# Nanobody design against FAD synthase from Chlamydiota

Target, FAD synthase (possibly a single domain): MKILNFASDFKKVIFPCNITIGVFDGLHLGHRLILKKLKEKKGLSIVITFENHPLDILNPEIKIKTIYNLDEKLELLKSFDIDMVVLIKFSKKFASLSYLDFLKELKNRFAFKYLVVGDDVKIGKNQEGNKDKIKSLENVLDFKTEFIEKVKYENKVISSNWIRELIDEKNYSLVSKLLNKKVKKWQKINQLISLAE

Starting nanobody, numbered sequentially along the chain: QVQLAETGGGLVQPGGARTLSCAASESLSDFNSMGWYRQAPGKPRELVAEISLLGFTNYGDSLKGRFTISRDNAANTVNLQMNNLAPEDTALYYCNALVILGKNTYNYWGQGTQVTVSS

Predicted starting complex, target first:
Amino acid sequence: MKILNFASDFKKVIFPCNITIGVFDGLHLGHRLILKKLKEKKGLSIVITFENHPLDILNPEIKIKTIYNLDEKLELLKSFDIDMVVLIKFSKKFASLSYLDFLKELKNRFAFKYLVVGDDVKIGKNQEGNKDKIKSLENVLDFKTEFIEKVKYENKVISSNWIRELIDEKNYSLVSKLLNKKVKKWQKINQLISLAE
Amino acid sequence: QVQLAETGGGLVQPGGARTLSCAASESLSDFNSMGWYRQAPGKPRELVAEISLLGFTNYGDSLKGRFTISRDNAANTVNLQMNNLAPEDTALYYCNALVILGKNTYNYWGQGTQVTVSS
């Protein structure tokens, strides 16, 4: 798996490729469906993600606790046979970019055929780049989008926020189910080590 | 029609500095990237520097550190600062703008400006 820095590795990908964009904090079952659909496309699989959490910049008072650190996230992405990861350092300058300018930049670098994202996608300045806005650019920028529906567990949408709440509540059994991970890692604090999956 | 106009060429002493400027007929936000290429006599045209719509830069081999590309959106120009010039930098310098529209890639070129470093 190749890892690129978005700011310092400005080189064009000449091979057919497809992209996804997201924070991917936790790589939960919803994220894994996005990655599965990305991998089903012919060509290189490229994950565009952040080395830091956007909320650390946009609202630092929250002091977000990420589900996985960067190294753990990269190891998981490698286990999904992702061909390339592009790391963005999220900044106030990056947050000010329009969704149009961001997608034009990505098209210049990657010439991607498919963009695979959640149907709740919001990119660019003021989160203006929603599903409908991205869809409207398909012909002008020459790409196709696959919008992935949210995954639910017992009628509740799986989200990184919900998983962080479950971690705070020490509900590691449910965390393990939503992350598709062995419970053993998350039960360490409660000294429960015997739930091998 | 995109038109690009280069300025700032001329004769310079070894070790000298020079700034090239490229004025565009369209807003810089209309381009996916802009850049500078150069061509010495009998040699192929080569990349000197490029700057993306988002301001990320790429340089030709061994030119980073001596050459700096920048964008001025207010002046609608892309500038190339060249430092520590040597005779091997003697070339015709071209401004380029790249537009990706649908399935097509369009390259627009200026007329070029000559930079000559005395030996």
């Amino acid at each position: 798996m190749k890892i690129l820095n978005f700011a310092s590795d400005f080189k064009k990908v000449i091979f057919p490729c497809n992209i996804t964009i997201g924070v991917f904090d936790g790589l939960h079952l919803g994220h894994r469906l996005i990655l599965k659909k990305l991998k089903e496309k012919k060509g290189l699989s490229i994950v565009i993600t952040f080395e830091n959490h956007p909320l650390d910049i946009l609202n630092p008072e929250i002091k977000i606790k990420t589900i996985y650190n960067l190294d753990e996230k990269l190891e998981l992405l490698k286990s999904f046979d992702i061909d390339m990861v592009v790391l963005i350092k999220f900044s106030k300058k990056f947050a000010s970019l329009s969704y149009l300018d961001f997608l034009k930049e990505l098209k210049n670098r990657f010439a991607f055929k498919y963009l695979v994202v959640g149907d709740d996608v919001k990119i660019g300045k003021n989160q203006e780049g929603n599903k409908d806005k991205i869809k409207s650019l398909e012909n002008v920028l020459d790409f196709k989008t696959e919008f992935i529906e949210k995954v639910k567990y017992e009628n509740k949408v799986i989200s990184s926020n919900w998983i962080r709440e479950l971690i705070d509540e020490k509900n590691y059994s449910l965390v393990s189910k939503l992350l598709n991970k062995k419970v053993k890692k998350w039960q360490k604090i409660n000294q429960l080590i015997s739930l091998a999956e | 029609q995109v038109q690009l106009a280069e300025t700032g060429g001329g004769l310079v002493q070894p070790g000298g500095a020079r700034t090239l400027s490229c004025a565009a007929s369209e807003s810089l936000s209309d381009f996916n990237s802009m850049g500078w290429y150069r061509q010495a006599p009998g040699k192929p045209r080569e990349l000197v520097a490029e700057i993306s719509l988002l301001g990320f830069t790429n340089y030709g081999d061994s030119l980073k550190g001596r050459f700096t590309i920048s964008r001025d959106n207010a002046a609608n120009t892309v500038n190339l600062q060249m430092n520590n010039l040597a005779p091997e930098d003697t070339a015709l310098y071209y401004c380029n703008a790249l537009v990706i529209l649908g399935k097509n890639t369009y390259n627009y070129w200026g007329q070029g400006t000559q930079v000559t470093v005395s030996s």

All structures and binding outcomes here were predicted, with no affinity measurements behind them.

Trial 1. With E50P in CDR2 and G102Q in CDR3, predicted affinity fell sharply. E50 had rested against target F10, and the G102 backbone had hydrogen-bonded to that of target V140. The variant could not be placed reliably on the target. Proline may have distorted the strand or glutamine crowded the backbone contact, but their effects were not separated.

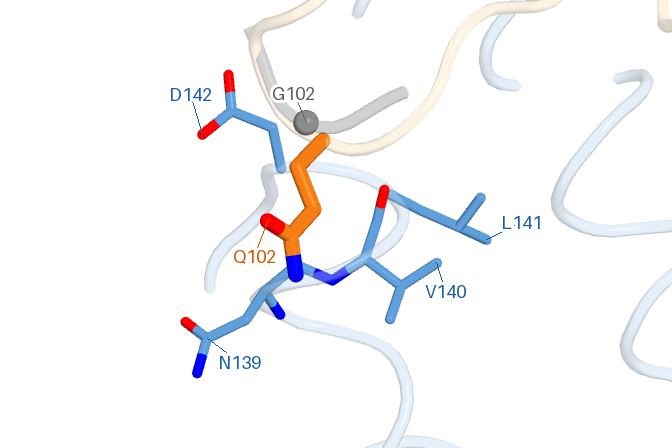
G102Q overlaid on the earlier pose near target N139, V140 and D142, with the old side chain gray, the new one orange and target residues blue. These views use one predicted model apiece and draw its polar contacts as dashes; the description keeps to bonds found in a majority of the models.

Trial 2. S52H and L54Y, both in CDR2, were expected to give a much weaker binder. S52 had touched target F10 and hydrogen-bonded to E105, while L54 had nestled among target F6, L97, D101, F102 and E105. No dependable complex emerged, perhaps because one or both rings were too bulky for these close-fitting sites.

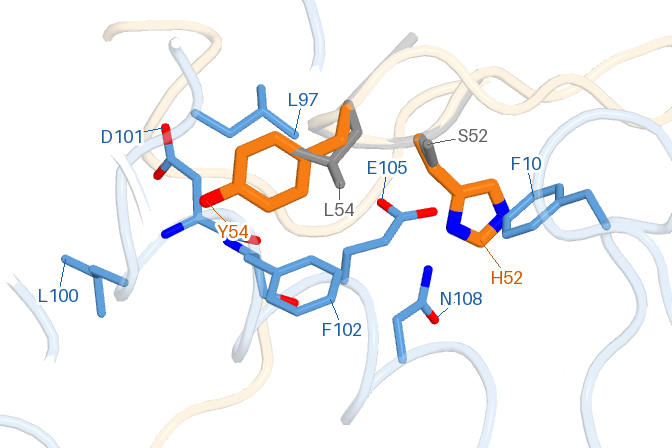
L54Y and S52H overlaid on the earlier pose near target F10, L97, F102 and E105.

Trial 3. G102N alone greatly reduced predicted binding. Glycine had paired its backbone with target V140, and the asparagine variant had no trustworthy binding mode. This suggested limited room beside that bond, or a poor setting for a polar amide.

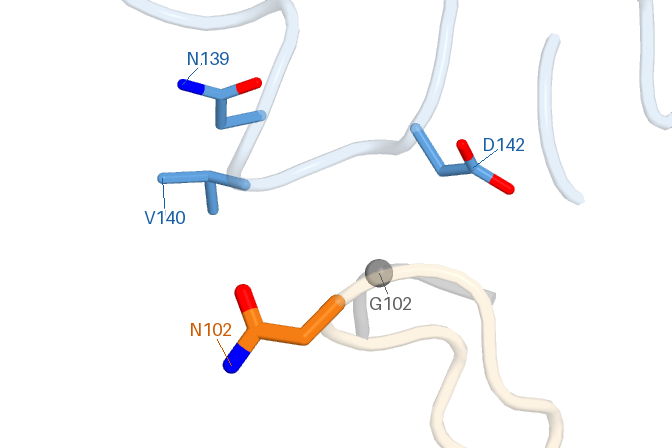
G102N beside target N139, V140 and D142.

Trial 4. After D30L in CDR1 and G102A in CDR3, predicted affinity rose, and the variant became the running best. Residue 30 only grazed target K104 before and after, and A102 kept the backbone bond to target V140. A methyl group evidently fitted where asparagine had not, but the contacts did not explain the gain or show which mutation supplied it.

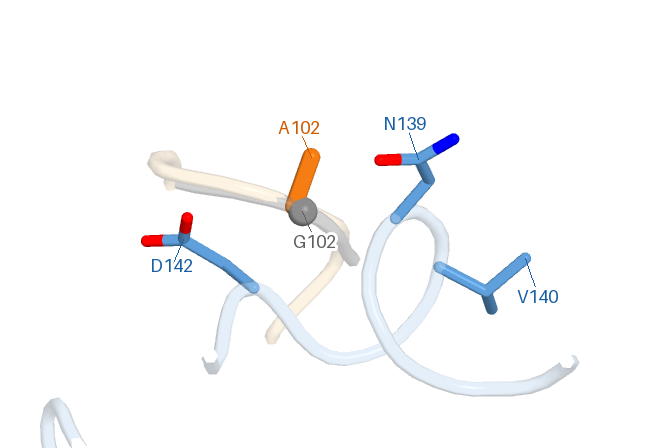
G102A beside target N139, V140 and D142.

Trial 5. L54N in CDR2 and L101T in CDR3 left predicted affinity far below that of the running best. L54 had contacted target F6, L97, D101 and E105, whereas L101 had only brushed target V140. The variant's placement was uncertain. Putting a polar amide against the hydrophobic F6 and L97 was a plausible cause, though it was not tested alone.

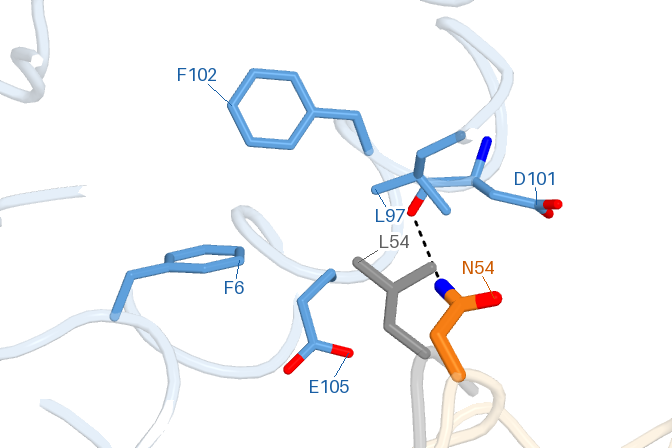
L54N among target F6, L97, D101, F102 and E105.

Trial 6. N58D in CDR2 left predicted binding essentially unchanged and was not kept. Aspartate preserved the contact with target F10 and added a salt bridge to target K11. Surface charge pairs often yield little, because water already solvates both partners well, and that may have applied here.

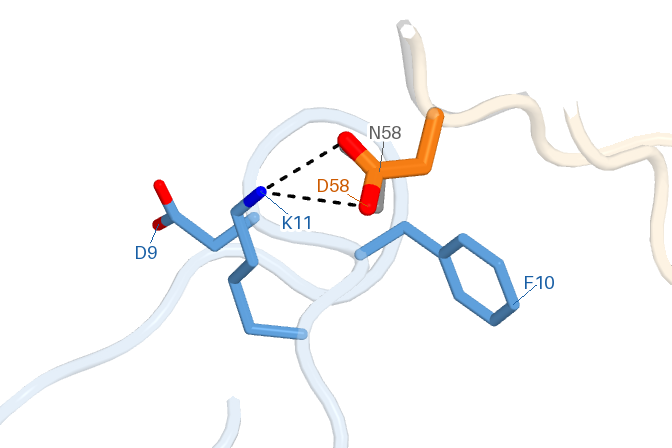
N58D near target D9, F10 and K11.

Trial 7. N32G in CDR1 brought a large decrease in predicted affinity. N32 had lain against target N108 and hydrogen-bonded to it through the binder backbone. With glycine, no reliable complex was found. Removing the side chain probably cost packing and may have loosened the backbone that made the bond.

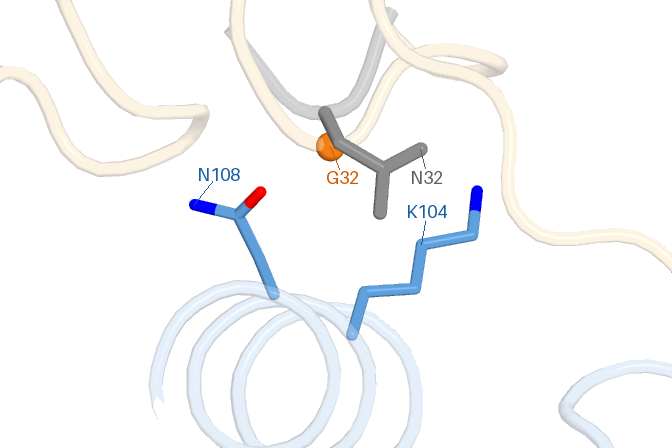
N32G beside target K104 and N108.

Trial 8. The CDR1 variant S33D was expected to be a far weaker binder. Serine had made only a glancing contact with target N108, yet the variant had no well-defined placement. That small contact did not explain the loss, although burying a charge at the interface could have contributed.

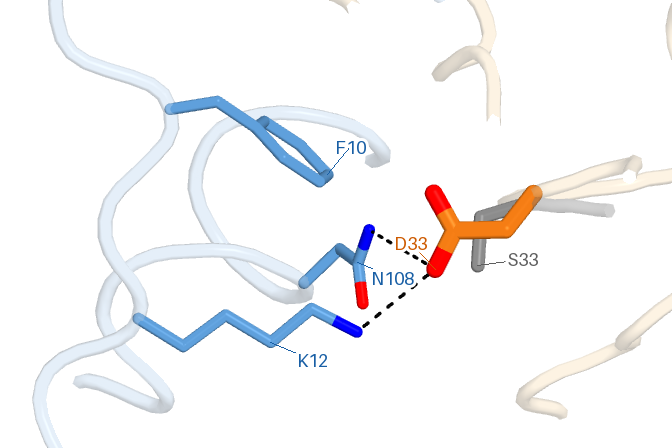
S33D near target F10, K12 and N108.

Trial 9. F56G in CDR2 increased predicted affinity and joined the running best. The ring had lain against target F6, A7 and F10, whereas glycine only skimmed F10 and R109. Meanwhile, binder L53 gained a backbone hydrogen bond to target E105. Removing the ring may have let the loop settle against the target helix, outweighing the lost packing.

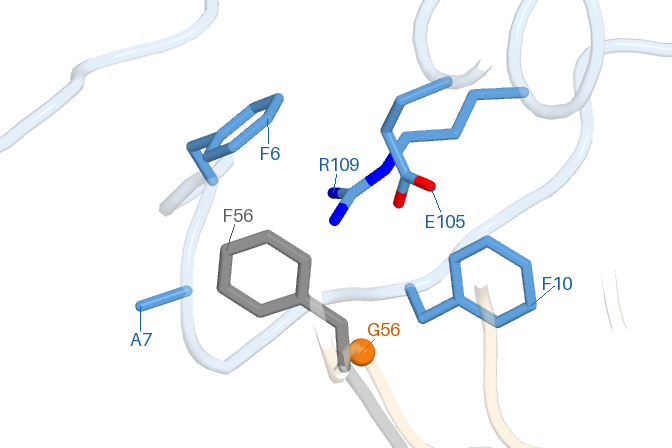
F56G near target F6, A7, F10, E105 and R109.

Trial 10. With S29Y in CDR1 and L53I in CDR2, predicted affinity was much lower. The S29 backbone had bonded to target K104, and L53 had leaned on target D101 and K104 while its backbone bonded to E105. The new complex was too uncertain to interpret. Either tyrosine's bulk or isoleucine's branching near the backbone could have disturbed these bonds.

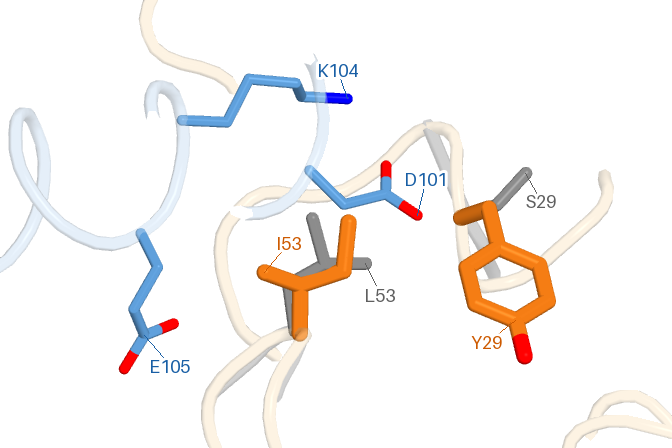
L53I and S29Y near target D101, K104 and E105.

Trial 11. L53V and L54I in CDR2 strongly reduced predicted binding. V53 scarcely reached target D101, K104 and E105, while I54 still sat against target F6, L97 and E105 and also met F10. Both backbone bonds to E105 disappeared. Binder N32 also lost its bonds to target K104 and N108, and binder E50 lost its packing against F10. One or both β-branched residues seemed to have shifted the wider interface.

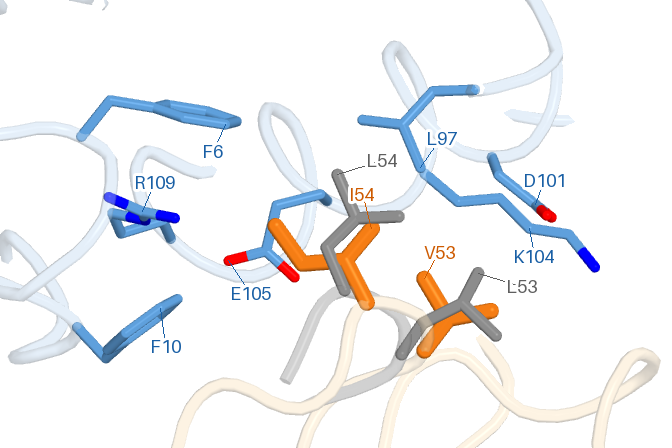
L54I and L53V among target F6, F10, L97, D101, K104 and E105.

Trial 12. For E50Y with S52T, both in CDR2, predicted affinity fell steeply. In the running best, both original residues touched target F10, with E50 forming a salt bridge to target K12 and S52 a hydrogen bond to target E105. No credible pose resulted. Tyrosine removed the charge, and threonine kept a hydroxyl but added a methyl group, so either lost attraction or crowding was possible.

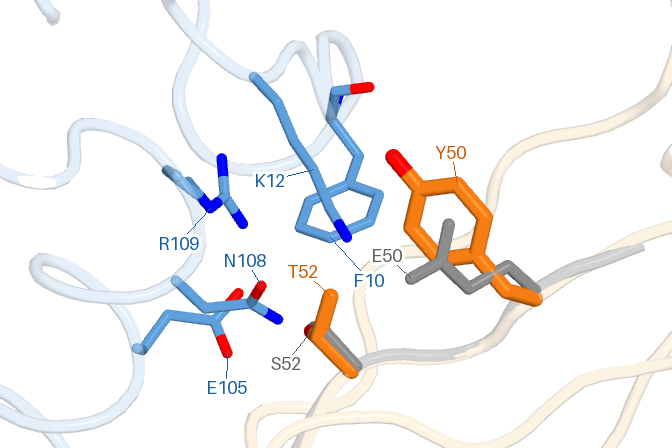
E50Y and S52T overlaid on the earlier pose near target F10, K12 and E105.

Trial 13. S29D in CDR1 and I100V in CDR3 were expected to make a much weaker binder. S29 had bonded to target K104 through its backbone, and I100 had rested on target N108. The variant could not be positioned with confidence. Aspartate might have suited a nearby lysine, and valine was only one carbon smaller, so the old contacts offered no clear explanation.

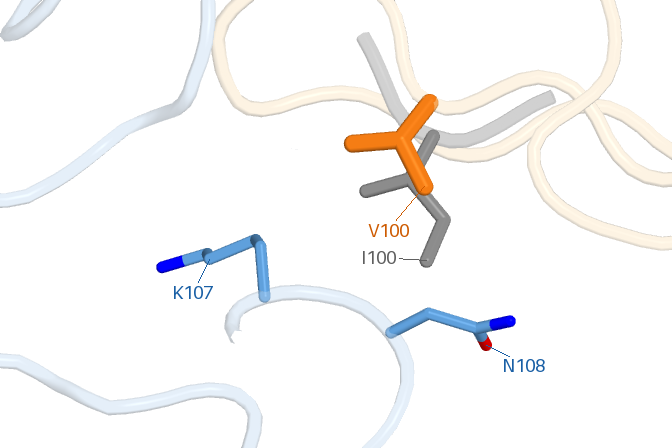
I100V overlaid on the earlier pose near target K107 and N108.

Trial 14. L30D in CDR1 and E50W in CDR2 lowered predicted affinity substantially. The first restored the starting residue at a marginal contact with target K104. The second replaced the glutamate that met target F10 and K12 with a large, uncharged ring. That seemed the likelier cause, but the mutations were not separated and no reliable structure was obtained.

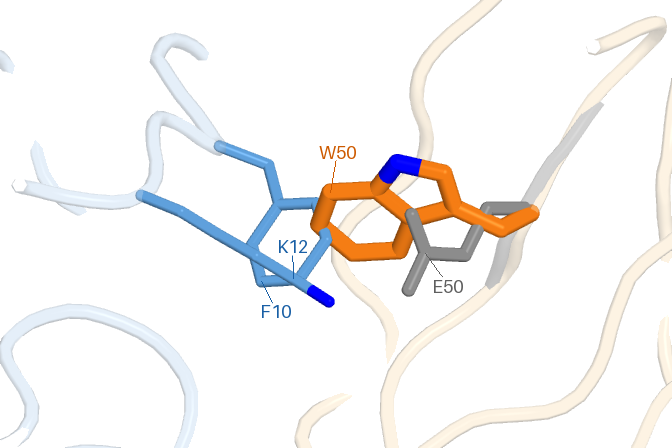
E50W overlaid on the earlier pose near target F10 and K12.

Trial 15. With S52R in CDR2 and A102N in CDR3, predicted binding was greatly reduced. S52 had bonded to target E105 beside F10, and A102 to the backbone of target V140. The variant's binding mode was unresolved. Arginine may have been too long despite complementing the charge of E105, and asparagine at 102 had already been unfavorable alone in trial 3.

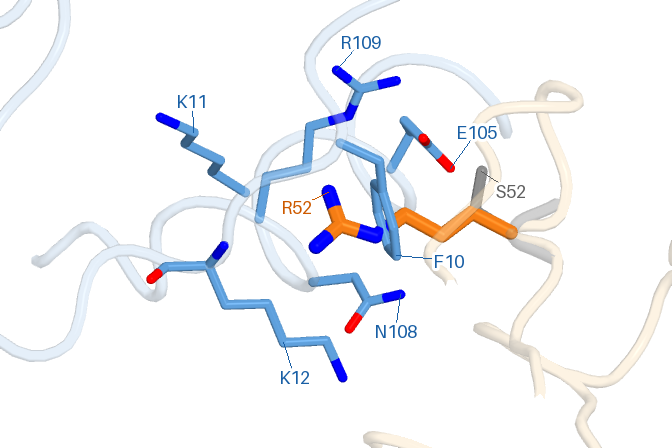
S52R overlaid on the earlier pose near target F10, E105, N108 and R109.

Trial 16. G56A in CDR2 and I100L in CDR3 gave higher predicted affinity, and both entered the running best. Alanine rested against target F10, which glycine had hardly reached, and leucine maintained the contact with target N108. The methyl group may have recovered some packing without phenylalanine's bulk, although a better fit of leucine could equally have contributed.

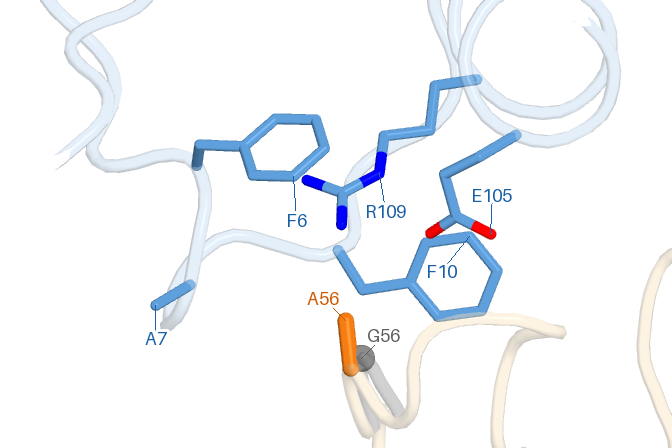
G56A near target F6, A7, F10, E105 and R109.

Trial 17. A56E in CDR2 made predicted affinity fall sharply. Alanine had sat against target F10, and the glutamate variant gave no convincing pose. A longer, charged side chain probably suited this largely hydrophobic spot poorly, consistent with the preference for glycine over phenylalanine if space was limited.

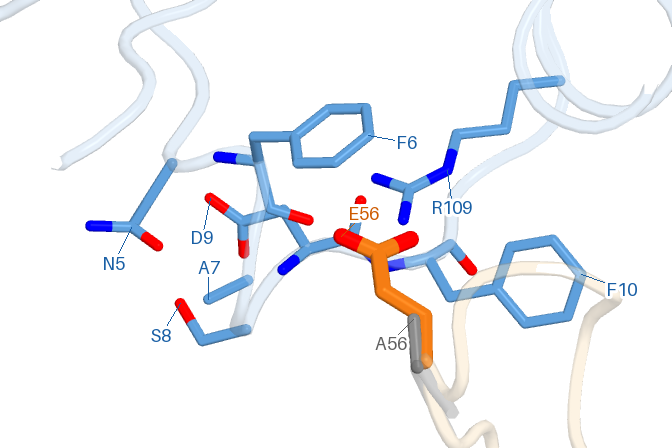
A56E overlaid on the earlier pose near target F6, A7, D9, F10 and R109.

Trial 18. With L54M in CDR2, predicted affinity decreased, and leucine was retained. Methionine kept the backbone bond to target E105 and the contacts with F6, L97 and E105, but touched target F94 instead of F102. Its flexible, unbranched chain may have filled the pocket less snugly.

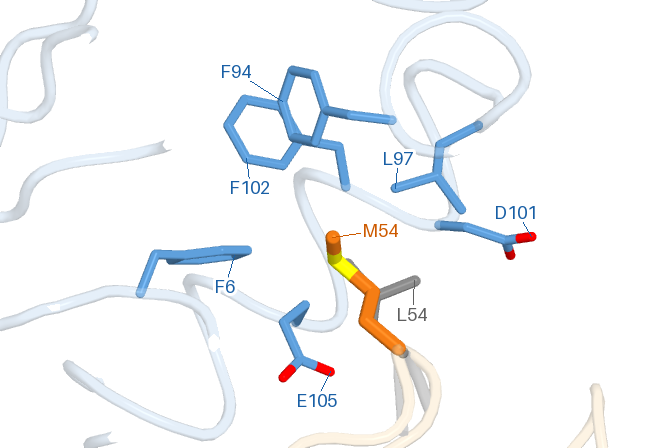
L54M among target F6, F94, L97, F102 and E105.

The best design overall came from trial 16 and carried D30L, F56A, I100L and G102A. It was expected to be a much stronger binder than the starting nanobody, with moderate confidence in its modelled interface.

Final sequence: QVQLAETGGGLVQPGGARTLSCAASESLSLFNSMGWYRQAPGKPRELVAEISLLGATNYGDSLKGRFTISRDNAANTVNLQMNNLAPEDTALYYCNALVLLAKNTYNYWGQGTQVTVSS

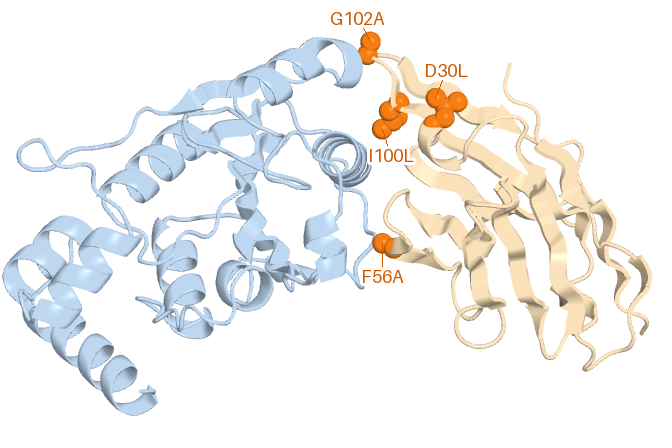
The final complex, with the target pale blue, the binder pale orange and side chains differing from the start as orange spheres.

The predictions favored an interface centered on CDR2, with S52 and the backbones of L53 and L54 hydrogen-bonded to target E105. Leucine was preferred at 54, against target F6, L97 and F102, even over methionine. Position 56 did best with a small, uncharged residue beside target F10. Glutamate at 50, paired with target K12, serine at 52 and leucine at 53 were also favored, though their replacements were tested only in double mutants.

On either side, the predictions favored asparagine at binder position 32, against target K104 and N108, and alanine or glycine at 102 for the backbone bond to target V140. Binder S29 bonded to target K104, leucine or isoleucine at 100 covered target N108, and binder K103 paired with target D142. The changes to avoid were glycine at 32, acidic residues at 33 or 56 and asparagine at 102, and less certainly bulky residues at 50 or 52 and β-branched ones at 53 or 54. Overall, predicted affinity appeared to depend more on close fit and intact backbone hydrogen bonds than on added bulk or charge pairs.